Binding changes in an antibody Fv against a CopG family transcriptional regulator

Target, a CopG family transcriptional regulator from a Betaproteobacteria bacterium: MNIGYVALTIPDDVVTWINGHFREIDRATAIGLLEDAVDEWDKPVEARLLRCLVIGARGDIDRLSDLVEELRIDNEDVILSGEYESRGGDLVKVRDLNEPLGDS

Starting Fv, with heavy (H:) and light (L:) chains each numbered sequentially: VH: EVQLVQSGPELKKPGASVKVSCKASGYTKYFIYMNWVRQAPGQGLEWMGWIHTRTGEPTYADDFKGRFVFSLDTSVSTAYLQISSLKAEDTAVYYCERYSSPDNWGQGTLVTVSS VL: DIQVTQSPSSLSASVGDRVTITCITSTDVGYILNWYQQKPGKVPKLLISGADILEPGVPSRFSGSGSGTDFTLTISSLQPEDVATYYCLQRYSYVETFGQGTKVEIK

Predicted structure:
């Protein structure tokens, strides 16, 4: 299978994000959840999606776990959680997570 | 898809022990924490603590350090709450809970401690 | 431990009224605050996670707002089935804390 733009390892910017936004007790578990997604799934996982997961989780390991389970089925809500916010009752795209996470 | 089924109600005397079970069904690979929540008669919800499902390490709120012990048996996907040296004030409904979207709560286990 | 003060402790309102319930935390918890509903004789149910994320199957008349220390649950138009006790929960610290609860009744 050709997986041209998929993540083969957890990108450094995602690891940095986890270390800056998750409780210390949860960081190893967070990395492990993402490694499971990269290593074990039968569909490709892009770096964009990994960024969406950690942004959408808002530092909550249980929410991260739920988003990872959801990504196994469908990308849409994961992308919404990472790239969009509710502003004035409307969903507004606020991030392009094809770009690396830069500002912690 | 995950369901939490708790053991049935318990009637105990002061000084006895009780062990409440919480069996998880469905896929649990990403199930990180099992929480325990108490609700005494006429009172609100009270977070007791959690157990980490991968390491088996518990964390307790201050009021629940001592007589309250969380444990796991991963071979049967079951978490346990054991209360020793039961007191009348331990009379309450005890819930297990897993955060998810939507969330999962056990149905609750009434423990009654009476002379 | 982080203290969570919920207000009011109870309220009574008419069908169709706008209802607001507040939680104030003693320490900044970011967005890591949930709202739960418990109807009489039922187990609690998560309504709002992450301060403002409406859970699946929850009616759109429910909304959450706030971050840091001040949080609000709003019911835009109270319905008879909304009679319940509502709780907030901070999940920021290793020791989580429920608010005391707000009992909502119909006049």
């Amino acid at each position: 299978m050709n997986i041209g733009y998929v993540a083969l390892t957890i990108p450094d910017d995602v690891v940095t994000w986890i270390n800056g936004h998750f409780r210390e007790i949860d960081r190893a578990t967070a990395i492990g959840l993402l490694e499971d997604a990269v290593d074990e799934w039968d569909k490709p996982v892009e770096a964009r999606l990994l960024r969406c997961l950690v942004i959408g989780a808002r530092g909550d390991i249980d929410r991260l776990s739920d988003l990872v389970e959801e990504l196994r089925i469908d990308n849409e809500d994961v992308i919404l959680s990472g790239e969009y916010e509710s502003r004035g009752g409307d969903l507004v795209k606020v991030r392009d997570l094809n770009e690396p996470l830069g500002d912690s | 898809e995950v369901q939490l089924v708790q053991s049935g109600p318990e009637l105990k005397k002061p000084g006895a022990s009780v062990k409440v079970s919480c069996k998880a069904s469905g896929y649990t690979k990403y199930f990180i924490y099992m929480n325990w929540v108490r609700q005494a008669p006429g009172q609100g919800l009270e977070w007791m603590g959690w157990i980490h499902t991968r390491t088996g390490e518990p964390t307790y709120a201050d009021d629940f350090k001592g007589r309250f012990v969380f444990s796991l048996d991963t071979s049967v996907s079951t978490a346990y709450l054991q209360i020793s040296s039961l007191k009348a004030e331990d009379t309450a409904v005890y819930y297990c809970e897993r955060y998810s979207s939507p969330d999962n709560w056990g149905q609750g286990t009434l423990v009654t401690v009476s002379s | 431990d982080i203290q969570v003060t919920q207000s009011p402790s109870s309220l009574s309102a008419s069908v169709g009224d706008r209802v607001t319930i507040t939680c104030i935390t003693s320490t900044d918890v970011g967005y890591i605050l949930n709202w739960y509903q418990q109807k009489p004789g039922k187990v609690p149910k998560l309504l709002i996670s992450g301060a403002d994320i409406l859970e699946p199957g929850v009616p759109s008349r429910f909304s959450g707002s706030g971050s840091g220390t001040d949080f609000t649950l709003t019911i835009s138009s109270l319905q008879p089935e909304d009679v319940a006790t509502y709780y907030c929960l901070q999940r920021y610290s290793y020791v989580e804390t429920f608010g005391q609860g707000t009992k909502v009744e119909i006049k």

All structures and binding changes described here are computed predictions, not experimental observations.

1. L:Tyr92 grazes the target's Arg23, and L:Tyr94 rests against target Arg23 and Ile25. With L:Tyr92Trp and L:Tyr94Asp, is binding tightened or loosened? Prediction: Tightened, by the look of it, and this variant becomes the parent. The tryptophan lies against Arg23, while the aspartate keeps only the Ile25 contact. A broader ring and a nearby negative charge could each suit the arginine, so neither change can claim the credit.

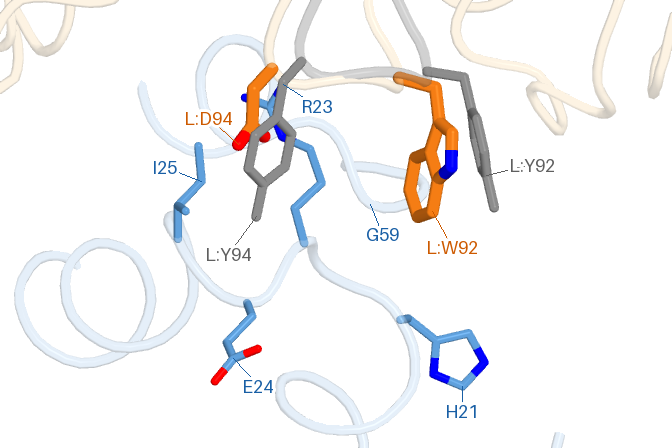
L:Tyr92Trp and L:Tyr94Asp near target Arg23 and Ile25, with old side chains gray, new ones orange and target residues blue. The close-ups each come from a single predicted structure, whose polar contacts are dashed; some don't hold up in repeat predictions, and the text doesn't count them.

2. H:Ile32 touches target Thr29 and Leu33, and L:Asp52 forms a salt bridge with target Arg58. How does binding shift, if at all, with H:Ile32Val and L:Asp52Lys? Prediction: It doesn't shift appreciably, and the parent stays. Valine keeps both contacts and adds target Ile61. The lysine finds no partner, and L:Tyr31 and L:Gly50 also release Arg58. Heavy-chain gains, including a hydrogen bond from H:Tyr30 to target Glu40, may offset these losses.

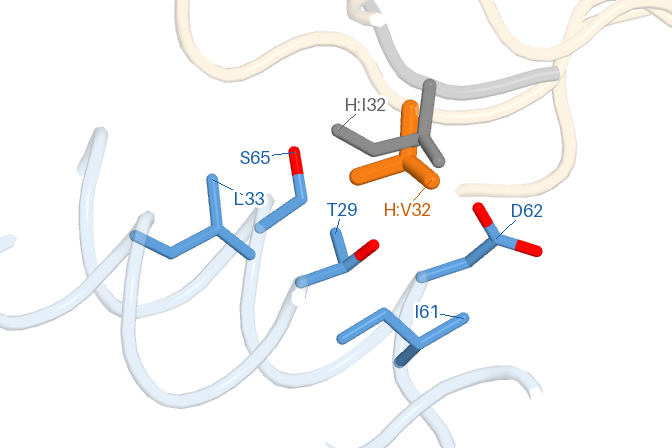
H:Ile32Val among target Thr29, Leu33 and Ile61.

3. L:Tyr31 leans on target Arg58, L:Ile32 skims the same loop, and L:Trp92 meets target Arg23. What happens to affinity with L:Tyr31Trp, L:Ile32Gly and L:Trp92Gln? Prediction: Affinity holds steady, and the parent is kept. The first two positions lose steady contact and the glutamine only brushes Arg23, suggesting that the original contacts contribute little.

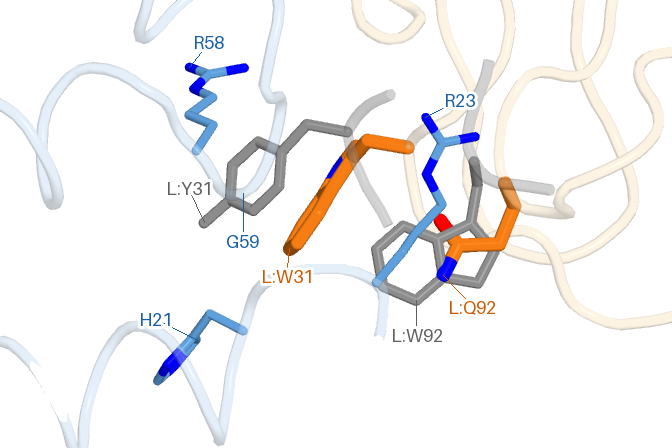
L:Trp92Gln and L:Tyr31Trp with target His21, Arg23, Arg58 and Gly59.

4. H:Ser100, in CDR-H3, only just reaches target Asp66. Does H:Ser100Lys tighten or loosen binding? Prediction: It appears to tighten it, and the change is carried forward. Lysine forms salt bridges with target Asp66 and Glu69, about a helical turn apart. Its length and positive charge probably suit this acidic pair well enough to outweigh a lost bridge between H:Arg54 and target Asp36.

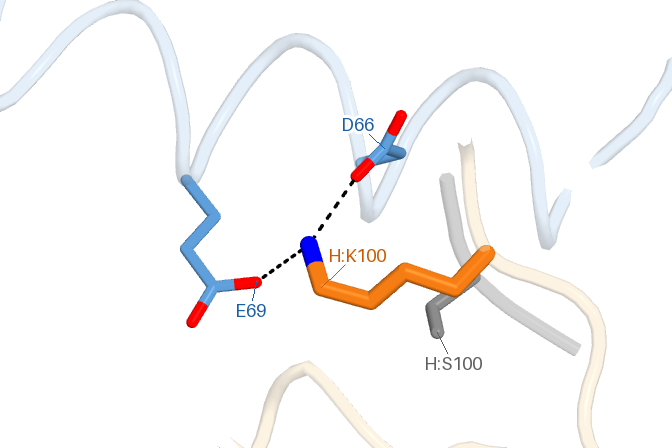
H:Ser100Lys beside target Asp66 and Glu69.

5. H:Tyr99 lies against target Asp62 and Arg63. Can you tell me how binding shifts with H:Tyr99Ser? Prediction: It stays about level, so the parent stands. Serine hardly reaches Asp62, but H:His52 gains a hydrogen bond to target Thr29 and H:Arg54 regains target Asp36. The ring seems dispensable, perhaps because those contacts compensate.

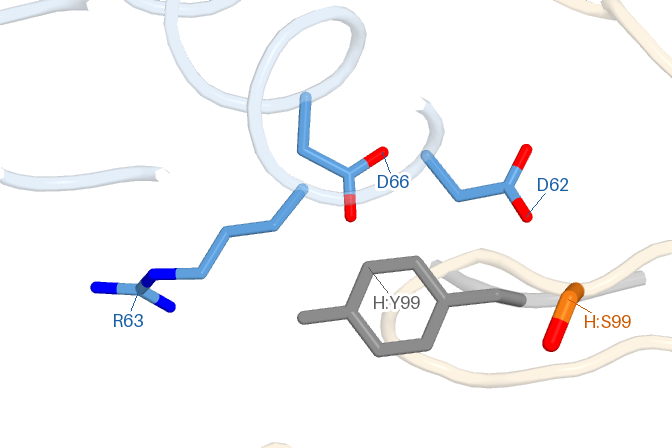
H:Tyr99Ser near target Asp62, Arg63 and Asp66.

6. H:Lys29 pairs with target Asp36 and Glu40, H:Arg98 grazes target Glu69, and L:Gly50 makes a backbone hydrogen bond to target Arg58. How does affinity respond to H:Lys29Tyr, H:Arg98Asn and L:Gly50Tyr? Prediction: Affinity falls, and the variant is dropped. L:Tyr50 sits against Arg58 and bonds to its backbone, but neither new heavy-chain residue holds the target, and H:Tyr30 loses some packing. The missing lysine bridges are a plausible cause, though not an isolated one.

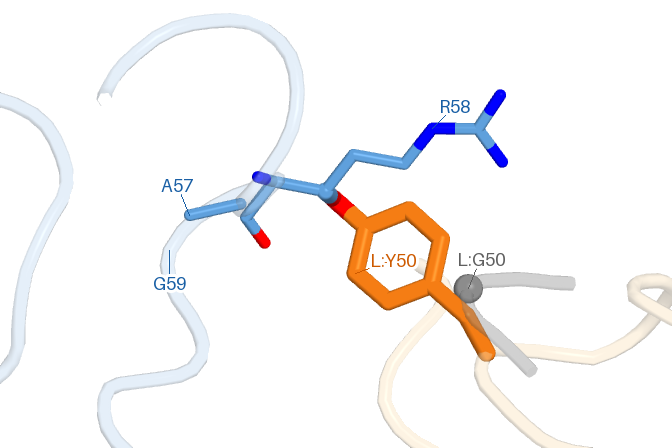
L:Gly50Tyr beside target Ala57, Arg58 and Gly59.

7. L:Asp52 pairs with target Arg58, while L:Arg91, in CDR-L3, bridges target Asp60 and Asp62. With L:Asp52Gln and L:Arg91Gly, is binding tightened or loosened? Prediction: Greatly loosened, it seems, and the parent remains. The variant cannot be placed reliably on the target, so its contacts are unknown. Since variant 2 tolerates losing L:Asp52, suspicion falls on removing the arginine.

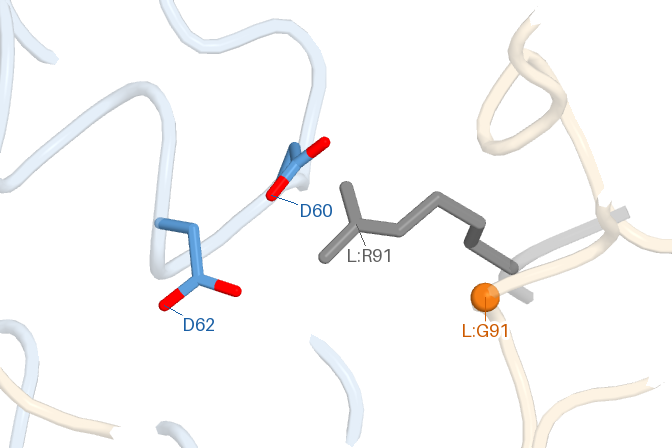
L:Arg91Gly with target Asp60 and Asp62.

8. H:Tyr33 hydrogen-bonds to target Asp26 and touches target Ile61, and L:Asp52 bridges target Arg58. Which way, if any, does binding shift with H:Tyr33Ile and L:Asp52Glu? Prediction: It shifts sharply downward, and neither change is kept. No dependable model of the complex emerges. Glutamate preserves the charge, whereas isoleucine lacks both ring and hydroxyl, making the tyrosine the likelier costly loss.

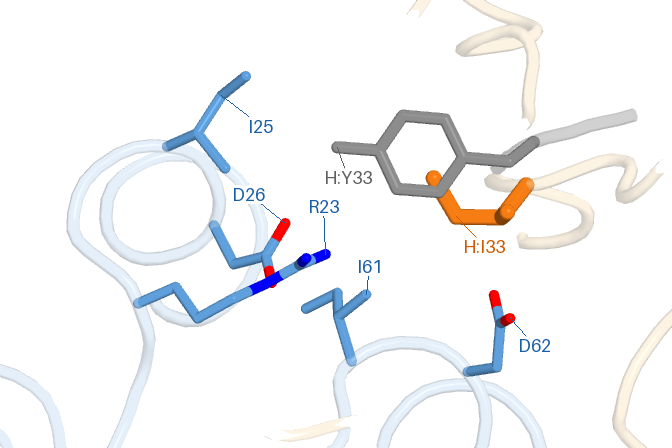
H:Tyr33Ile near target Asp26 and Ile61.

9. H:His52 brushes target Thr29, H:Ser101 has a backbone hydrogen bond to target Asp66, and L:Arg91 holds target Asp60 and Asp62. What do H:His52Leu, H:Ser101His and L:Arg91Gln do to affinity? Prediction: Affinity falls steeply, leaving the parent in place. The bound arrangement is too uncertain to read. Neutral glutamine cannot form the arginine's salt bridges, although the other changes may also contribute.

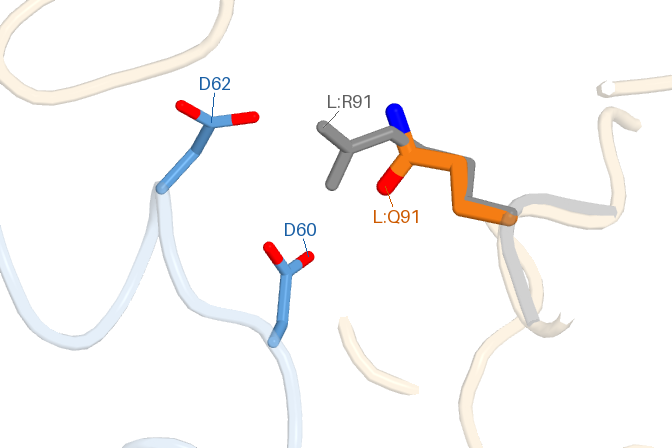
L:Arg91Gln, overlaid on the parent's pose, with target Asp60 and Asp62.

10. H:Arg98 lightly touches target Glu69, and H:Ser101 makes its backbone bond to target Asp66. Do H:Arg98Asn and H:Ser101Thr tighten or loosen binding? Prediction: Seemingly neither, and the parent is retained. Asparagine makes no lasting contact, while threonine keeps the backbone bond and adds another hydrogen bond to Asp66. That bond may be worth little, or the changes may cancel.

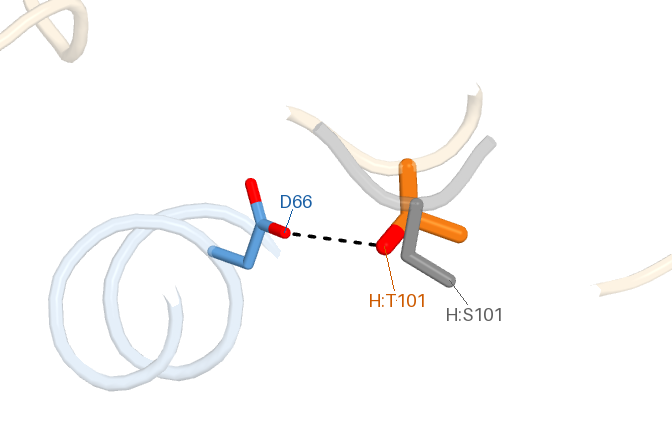
H:Ser101Thr beside target Asp66.

11. H:Tyr30 spreads across target Leu33, Val68, Glu69 and Arg72, with a backbone bond to Ser65, and H:Tyr99 meets target Asp62 and Arg63. Does binding shift with H:Tyr30Ile and H:Tyr99Asn? Prediction: It shifts downward, and the variant is set aside. Isoleucine retains only Ser65 and Glu69, asparagine hydrogen-bonds to Asp62, and H:Lys100 loses its Glu69 bridge. Reduced packing at H:30 is a likely cost, but the asparagine could share the blame.

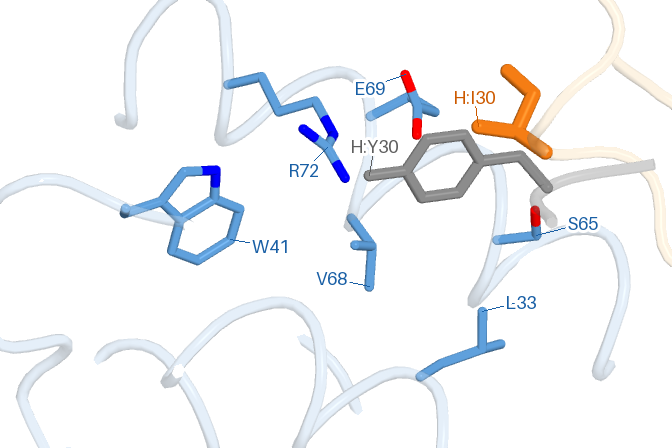
H:Tyr30Ile among target Leu33, Val68, Glu69 and Arg72.

12. H:Tyr30 covers that same helical patch, L:Ile32 touches target Arg58 and Gly59, and L:Arg91 bridges target Asp60 and Asp62. How does affinity fare with H:Tyr30His, L:Ile32Gly and L:Arg91Thr? Prediction: Affinity falls a long way, and the parent stays. Histidine bonds to target Ser65 and Glu69 but gives up Leu33, Val68 and Arg72. Glycine loses contact, and threonine offers just a backbone bond to target Arg23. Lost packing and lost charge pairing probably add up.

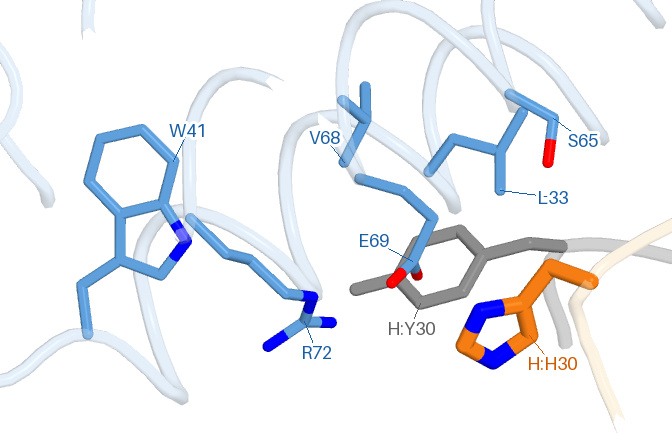
H:Tyr30His among target Leu33, Ser65, Val68 and Glu69.

13. L:Ala51, in CDR-L2, has no stable contact with the target. With L:Ala51Val, is binding tightened or loosened? Prediction: Apparently neither, and the change is not adopted. Valine does not engage the target either, so its extra bulk presumably has nothing to bury there.

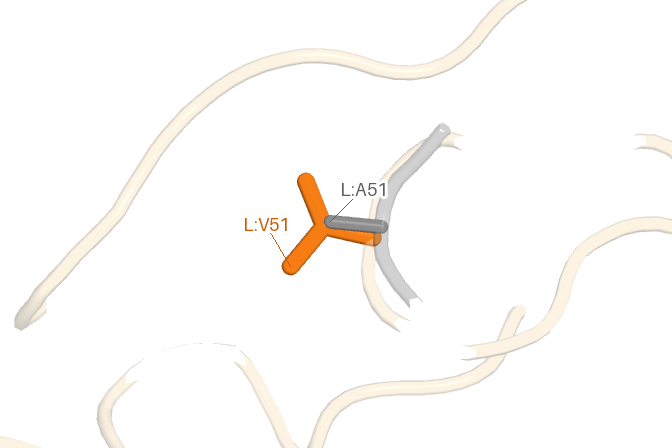
L:Ala51Val, with no target residue near enough to draw.

14. H:Phe31 skims target Ser65, H:Ile32 rests on target Thr29 and Ser65, and L:Arg91 pairs with target Asp60 and Asp62. How does binding shift with H:Phe31Leu, H:Ile32Thr and L:Arg91Asn? Prediction: It shifts far downward, and the variant is discarded. There is no trustworthy pose to explain why, but the result matches the other variants that remove the charge at L:91.

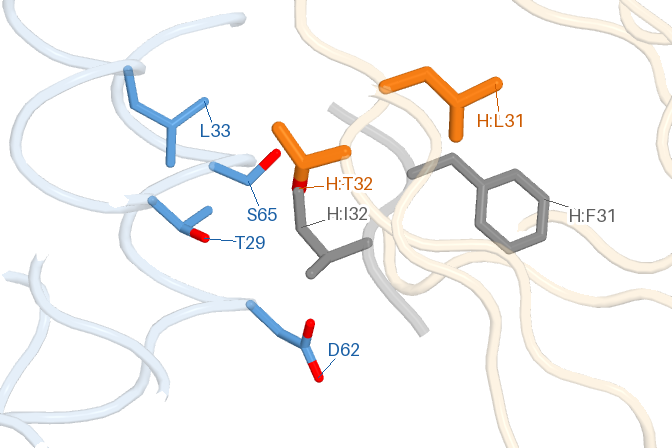
H:Ile32Thr and H:Phe31Leu near target Thr29, Leu33 and Ser65.

15. L:Arg91 forms salt bridges with target Asp60 and Asp62. What becomes of affinity with L:Arg91Lys alone? Prediction: Affinity holds steady, and the parent keeps its arginine. Lysine preserves both bridges and adds a backbone bond to target Arg23. Positive charge on a long side chain seems to matter more than arginine's particular shape.

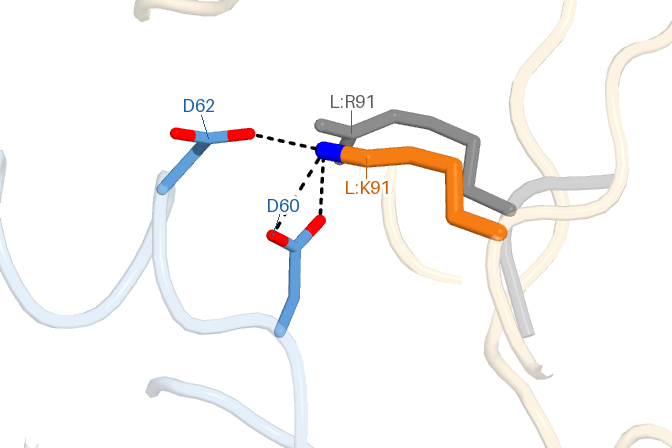
L:Arg91Lys with target Asp60 and Asp62.

16. H:Thr53 has no steady target contact, H:Tyr99 lies against target Asp62 and Arg63, and L:Trp92 now only grazes target His21 and Arg23. With H:Thr53Ile, H:Tyr99Ser and L:Trp92Tyr, is binding tightened or loosened? Prediction: Tightened, by the look of it, and this becomes the parent. The new side chains scarcely meet the target, so their own contacts do not explain the gain. Elsewhere, H:His52 bonds to target Thr29, H:Arg54 to target Asp36 and H:Lys100 to target Ser65. The loops may settle better, although the first two contacts also appear in variant 5 without benefit.

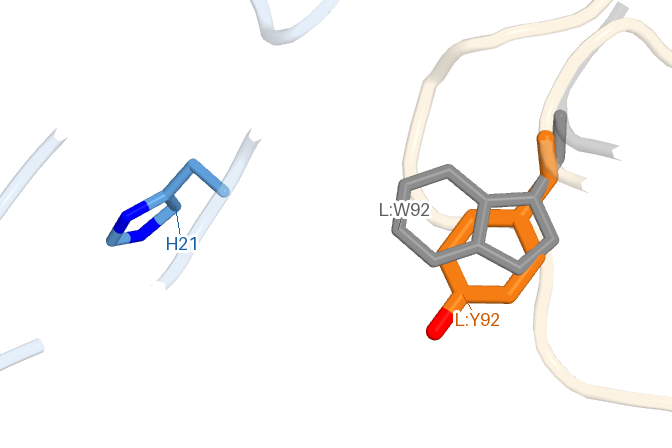
L:Trp92Tyr near target His21.

17. In this parent, L:Arg91 bridges target Asp60 and Asp62 and makes a backbone bond to target Arg23, whose like charge is close by. How does binding shift, if at all, with L:Arg91Leu? Prediction: It shifts downward, so arginine stays. Leucine keeps only the backbone bond, and H:Lys100 loses its bond to target Ser65. This single change suggests that the salt bridges are worth more than relief from any repulsion by Arg23.

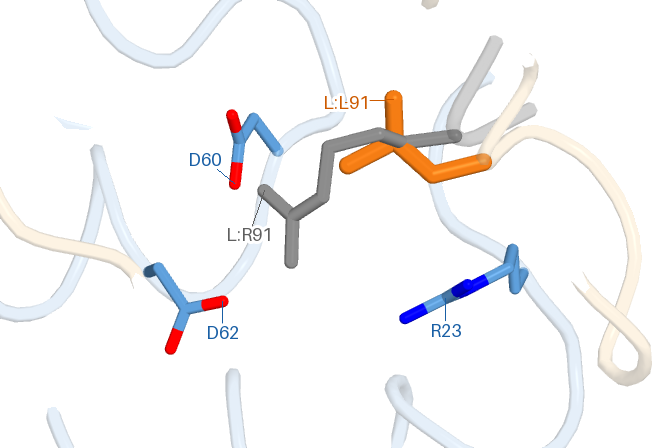
L:Arg91Leu with target Arg23, Asp60 and Asp62.

18. H:Ser99 brushes target Asp62, and H:Ser101 has its backbone bond to target Asp66. What happens to affinity with H:Ser99Asn and H:Ser101Pro? Prediction: Affinity falls, and the parent is kept. Asparagine settles against Asp62, but the H:101 bond disappears, as does the bond from H:Lys100 to target Ser65. Proline's lack of a backbone NH could explain this, though H:Asn99 also features in the decline of variant 11.

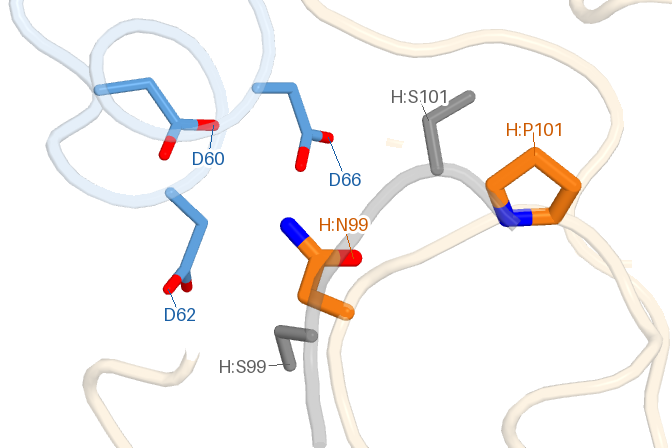
H:Ser99Asn and H:Ser101Pro near target Asp60, Asp62 and Asp66.

The best design overall is variant 16: VH: EVQLVQSGPELKKPGASVKVSCKASGYTKYFIYMNWVRQAPGQGLEWMGWIHIRTGEPTYADDFKGRFVFSLDTSVSTAYLQISSLKAEDTAVYYCERSKSPDNWGQGTLVTVSS VL: DIQVTQSPSSLSASVGDRVTITCITSTDVGYILNWYQQKPGKVPKLLISGADILEPGVPSRFSGSGSGTDFTLTISSLQPEDVATYYCLQRYSDVETFGQGTKVEIK

It carries H:Thr53Ile, H:Tyr99Ser, H:Ser100Lys and L:Tyr94Asp, with L:92 back to its original tyrosine. It is predicted to bind far better than the starting design, with moderate confidence in the modelled interface.

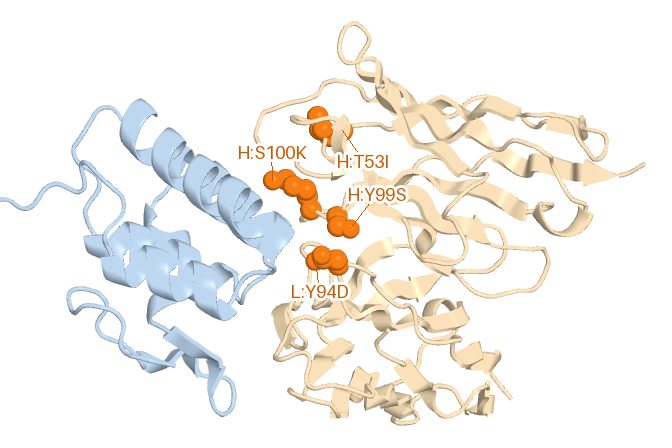
The final complex, with the target pale blue, the binder pale orange and side chains that differ from the start as orange spheres.

What does this target want from a binder? The predictions favor long, positive side chains facing its acidic residues: arginine or lysine at L:91 for target Asp60 and Asp62, and lysine at H:100 for target Asp66 and Glu69. Single changes support both choices.

Less directly, combined changes favor tyrosine at H:30 across target Val68, Glu69 and Arg72, and tyrosine at H:33 against target Asp26 and Ile61. They also point to lysine at H:29 for target Glu40, and serine or threonine at H:101 to preserve the backbone bond to target Asp66.

There appears to be more freedom at L:31, L:32, L:51, L:52 and L:92, and H:99 does not need a ring. The predictions argue most consistently against a neutral residue at L:91 and, more tentatively, against smaller replacements for H:Tyr30 or H:Tyr33, asparagine at H:99 and proline at H:101.